# A minibinder against Nocardiaceae 2-isopropylmalate synthase

The starting design, a 64-residue minibinder, sat on 2-isopropylmalate synthase from Nocardiaceae with its first helix across a largely hydrophobic patch and its second strand along an exposed strand of the target. None of these binders was made or assayed, so structures and binding outcomes alike are predictions.

Target: MNTIRHSSDHPYAASCGNRDPFAHRFGVSLPRDLARAGGGMTWTDFVEAYAPTAGPVRLSSWTEMRRTAGLPEFEATLGIDDRISSTRIEAAGPIAALTAILYDAGYGVEILSFHQRAVAVGLATFVLCERAGRCQWAFAIHSDHTESALRAIIAGANMLGNSTIRRSEQV

Starting binder: MEEEIEASIRFEVKNRSDALNEILSLAKELRKRSGGSSDVDVDLQVEKNYARIRIRIIRPIKKQ

The binder's helix covered Ile95, Ile111 and Phe114 of the target. Beside it, binder residues Val42, Leu44 and Val46 paired backbone to backbone with the target's Gln116, Phe114 and Leu112, respectively. Throughout, residues numbered above 90 are the target's and the rest are the binder's. Each mutant was built on, and compared with, the best design so far, called the template.

## The helix face and the paired strand

Relative to the starting template, L20Y was predicted to bind worse. Tyr20 kept the leucine's contacts with Ile95, Ile111 and Phe114 and added hydrogen bonds to the target backbone at Ile111, Leu112 and Ser113. Those bonds presumably did not repay the cost of fitting a larger, more polar group into the patch.

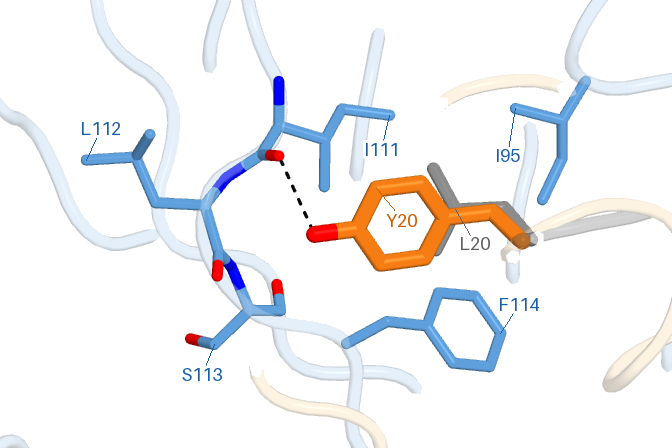
L20Y beside Ile95, Ile111, Leu112, Ser113 and Phe114, with the old side chain gray, the new one orange and target residues blue. Each close-up shows one of several predicted models, with close polar atoms joined by dashes; the discussion ignores those that don't recur across predictions.

For L20Y with L44F, the bottom line was poorer predicted binding. Phe44 kept the backbone pairing with Phe114 and also leaned against it, but Tyr20 lost Phe114 and Val42 stopped packing against Gln116. The new rings may have competed for the same surface.

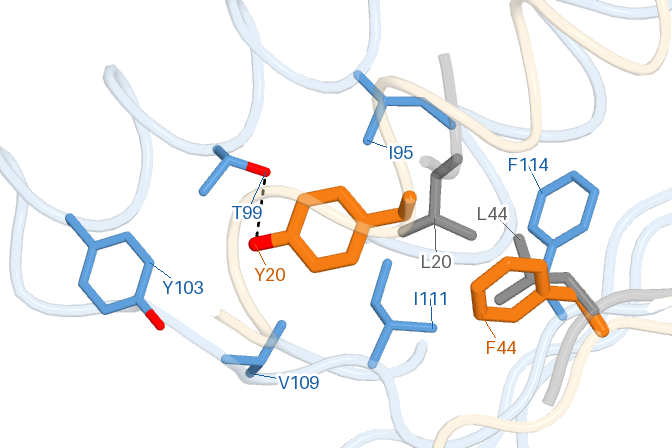
L20Y and L44F near the target's Ile95, Ile111 and Phe114.

The mutant R31Q with D43E gave a predicted loss of affinity. Gln31 touched Leu123 and His145 but lacked the arginine's hydrogen bond to Gln116. Glu43 merely rested on His115, whereas the aspartate had hydrogen-bonded to it and formed a salt bridge with Arg117. Either substitution could have contributed.

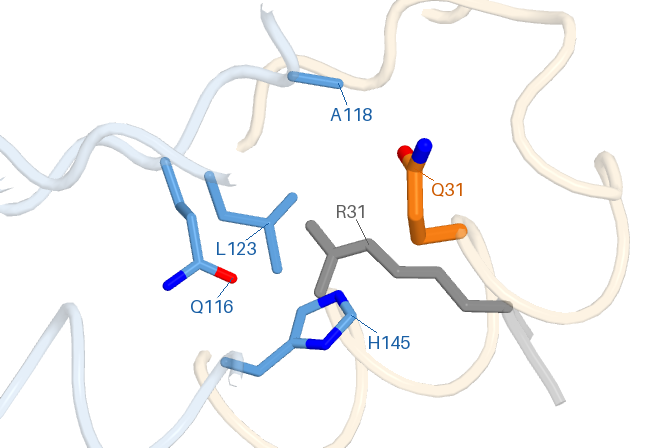
R31Q among the target's Gln116, Leu123 and His145.

Swapped into the template, N21Q and R56Q impaired modelled binding. Asn21 had hydrogen-bonded to the backbone of Ile95 and Ala96, while Arg56 had lain near the like charge of Arg117. The mutant could not be placed reliably, so I can only suggest that the longer amide fitted poorly, outweighing any relief of repulsion.

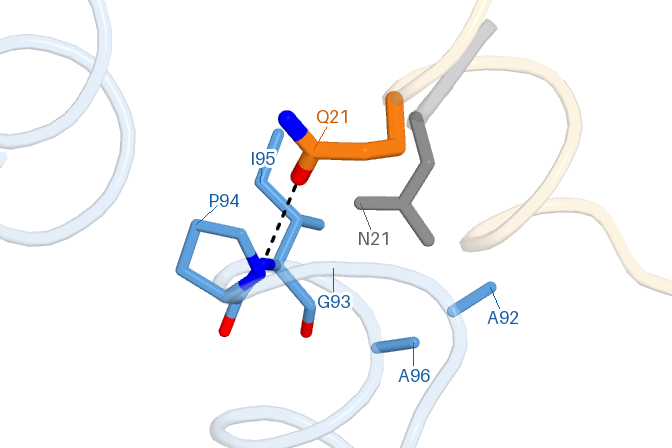
N21Q beside the target segment from Ala92 to Ala96.

The mutant D41N with D43P behaved in the calculation as a severely compromised binder, with no trustworthy pose. The aspartates had engaged His115, Arg117 and the backbone of Ala118. Proline lacks an amide hydrogen and tends to distort strands, a plausible cause, though it was not tried alone.

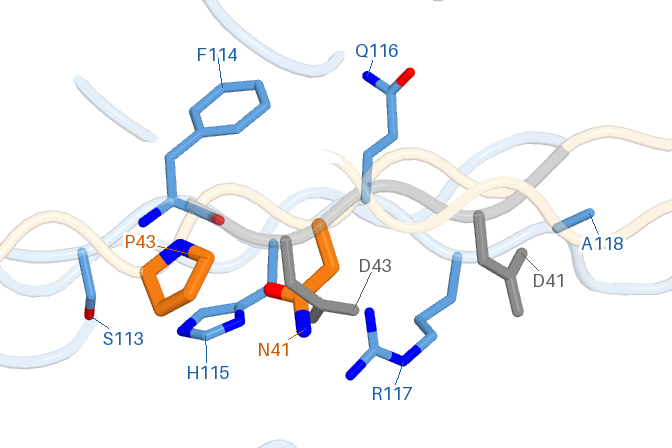
D41N and D43P laid onto the template's pose, along target residues Ser113 to Ala118.

Compared with the template, L44I was expected to bind worse. Leu44 had paired with Phe114 through its backbone, which isoleucine could in principle also do. The mutant's placement was uncertain, and the contacts did not explain the loss.

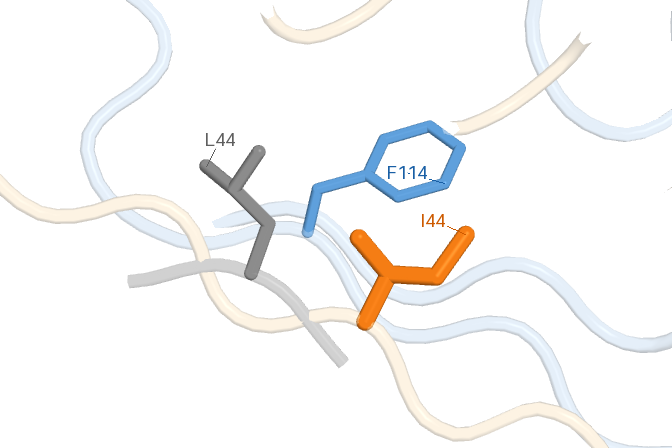
L44I next to the target's Phe114.

The verdict on L24V with V42L was poorer computed binding, again without a dependable pose. Leu24 had reached Ile95 and His145, and Val42 had lain against Gln116. Shortening one and lengthening the other may have upset the fit where helix and strand met the target.

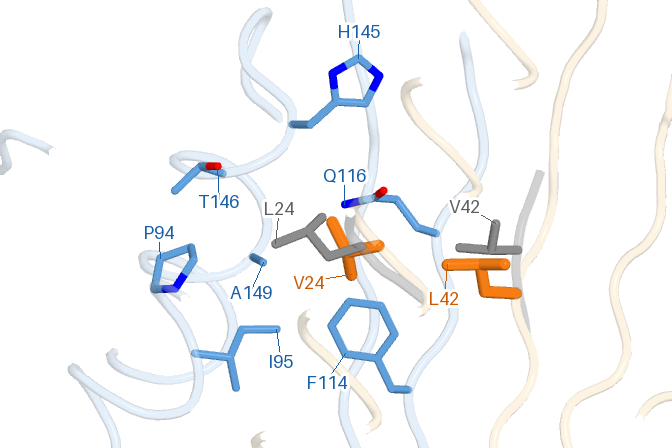
L24V and V42L near the target's Ile95, Phe114, Gln116 and His145.

The mutant L20I gave a predicted gain in affinity and became the template. Ile20 touched Ile95, Ile111 and Phe114 just as leucine had, but its neighbours adjusted: Ser17 now met Ile95, and Leu24 replaced Ile23 against Phe114. Moving the branch point while keeping the size and hydrophobicity apparently seated the helix better.

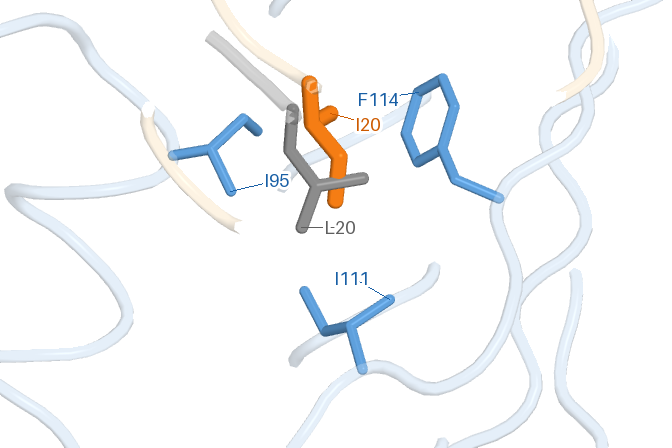
L20I against the target's Ile95, Ile111 and Phe114.

## Around His115, Gln116 and His145

Introduced into the Ile20 template, D43E left predicted binding about the same. Glu43 still touched His115 but lost the hydrogen bond to it and the salt bridge with Arg117, and Val42 also lost its bond to Arg117. In possible compensation, Gln45 bonded to Ser113, and the binder's Arg54 and Arg56 no longer lay near Arg117. Asp43 was retained.

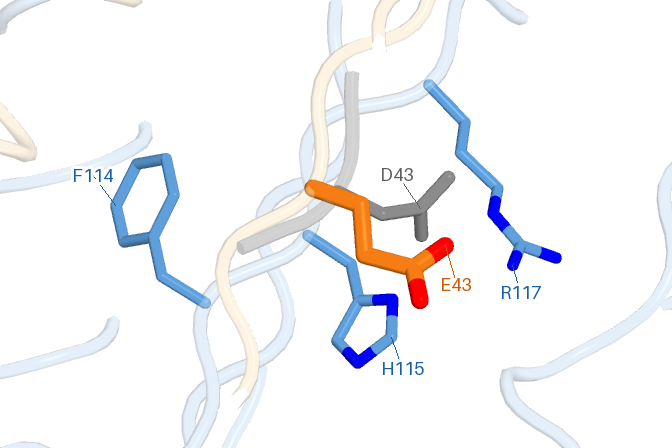
D43E beside the target's His115 and Arg117.

The mutant L24K with K28Y was modelled as a much weaker binder and had no reliable pose. Leu24 had covered Ile95, Phe114 and His145, with Lys28 also resting on His145. Burying a charge at position 24 seemed the likelier problem, but the tyrosine could not be excluded.

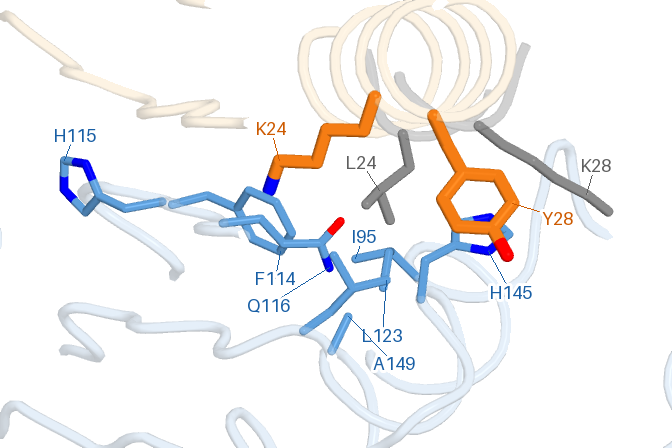
L24K and K28Y laid onto the template's pose, near the target's Ile95, Phe114 and His145.

Relative to the template, V40I was predicted to bind far worse. Val40 had only grazed Gln116, and Ile40 made no lasting target contact. Farther off, Arg16 gained Leu112 while Ser17 lost Ile95, Ala96 and its hydrogen bond to Thr99, so the extra bulk may have acted indirectly on the helix.

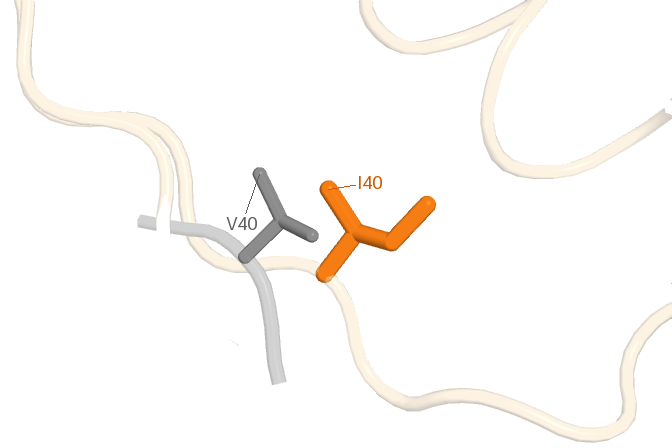
V40I, with no target residue near enough to be drawn.

## The helix near Glu110 and Thr99, and the strand edge

For R16Y, the upshot was essentially unaffected binding in the model, and the template stayed as it was. The arginine's salt bridge with Glu110 disappeared, and Tyr16 found no stable partner. That ion pair was probably worth little, as is common at protein surfaces.

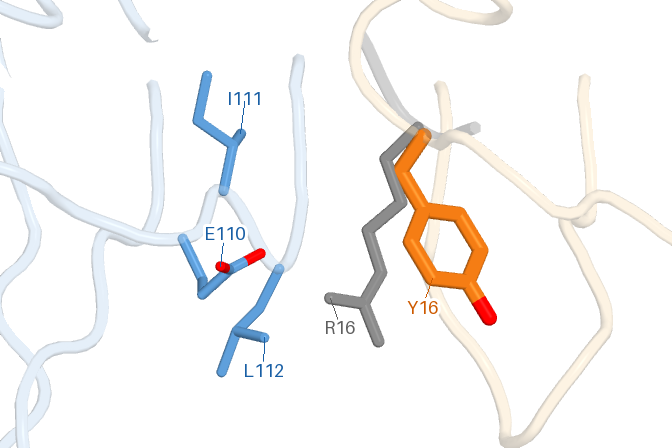
R16Y near the target's Glu110, Ile111 and Leu112.

The mutant V42D with L44Y gave a large predicted loss of affinity and could not be positioned with confidence. The original residues had paired with Gln116 and Phe114. Aspartate is a poor strand former and tyrosine is bulky, so either might have disturbed the pairing.

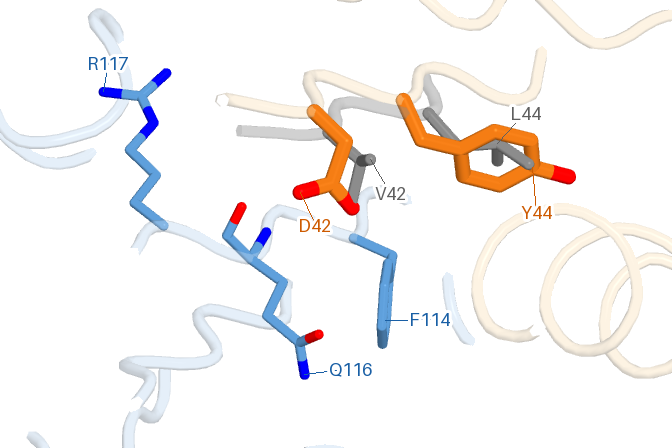
V42D and L44Y beside the target's Phe114, Gln116 and Arg117.

Swapped into the template, S17Y and I20Y greatly impaired computed binding. Tyr17 lost the serine's contact with Ile95 and its hydrogen bond to Thr99. Tyr20 stayed on the patch and bonded to the backbone of Ile111, but Asn21, Leu24 and Val46 each lost some packing. As with the earlier tyrosines at position 20, crowding was a reasonable inference.

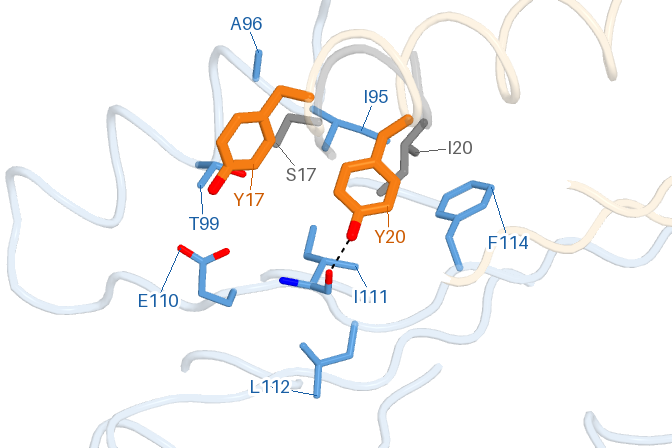
S17Y and I20Y among the target's Ile95, Ala96, Thr99, Ile111 and Phe114.

The mutant R16K with V46D behaved as a greatly improved binder in the prediction and became the template. Lys16 lay against Leu112 in place of the salt bridge with Glu110, while Asp46 gave up the valine's hold on Leu112 and made no persistent target contact.

The pose shifted, and the strand slid by two residues. Val40 now paired with Gln116, Val42 with Phe114, and Leu44 and Gln45 with Leu112, while Asp41 took over the bonds to His115 and Arg117. On the helix, Asn21 gained a hydrogen bond to the backbone of Gly93, and Arg31 moved from Gln116 to His145, which Leu24 and Lys28 had left. A charge at position 46 may have disfavored the old register, but neither substitution was tried alone.

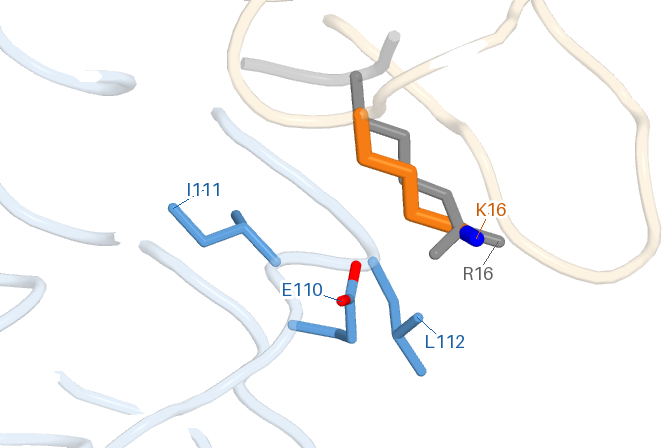
R16K near the target's Glu110, Ile111 and Leu112.

Against this new template, S17N with V40I was predicted to bind far worse. Asn17 kept the serine's contacts, and Ile40 kept the backbone bonds while adding packing against Phe114 and Gln116. Asp41 and Val42 gained packing too, but Lys16 left Leu112, and the hydrogen bonds from Asn21 to Gly93 and from Val42 to Ser113 disappeared. These mixed changes did not readily explain so large a loss.

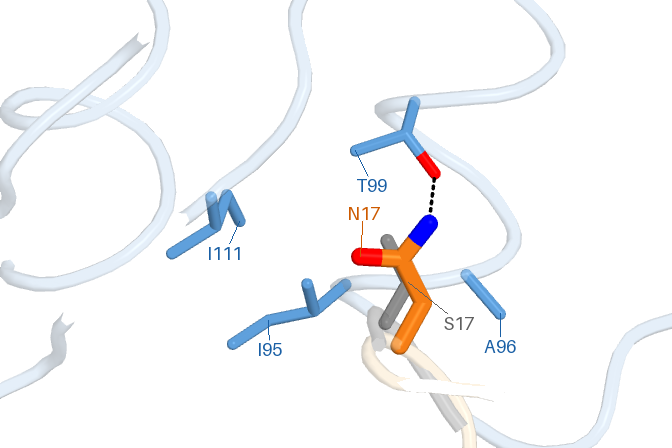
S17N beside the target's Ile95, Ala96 and Thr99.

## The whole interface

The best design carried R16K, L20I and V46D. It was predicted to bind far better than the start, with a confidently modelled interface.

Final binder: MEEEIEASIRFEVKNKSDAINEILSLAKELRKRSGGSSDVDVDLQDEKNYARIRIRIIRPIKKQ

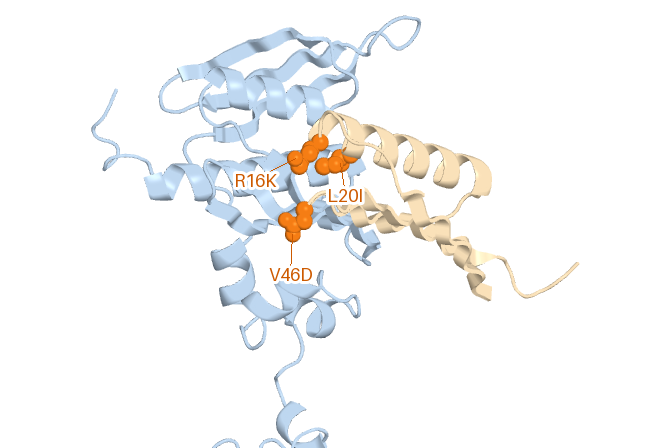
The final complex, with the target pale blue, the binder pale orange and the side chains changed by R16K, L20I and V46D as orange spheres.

The predictions favored a helix with medium-sized aliphatic side chains on the target's Ile95, Ile111 and Phe114: isoleucine at binder position 20 and leucine at 24. Short polar residues bordered them, Ser17 bonding to Thr99 and Asn21 to the backbone of Gly93 and Ile95, with Arg31 reaching His145. The salt bridge to Glu110 appeared dispensable.

Along the target's strand from Leu112 to Gln116, they favored backbone pairing through Val40, Val42, Leu44 and Gln45, with Asp39 and Asp41 beside Arg117, a register that appeared when Lys16 and Asp46 came in together. They disfavored tyrosine at 20 and isoleucine at 40 or 44. On the weaker evidence of paired substitutions, they also argued against larger residues at 17 or 21, a charge at 24 or 42, an aromatic ring at 44, and proline in the strand.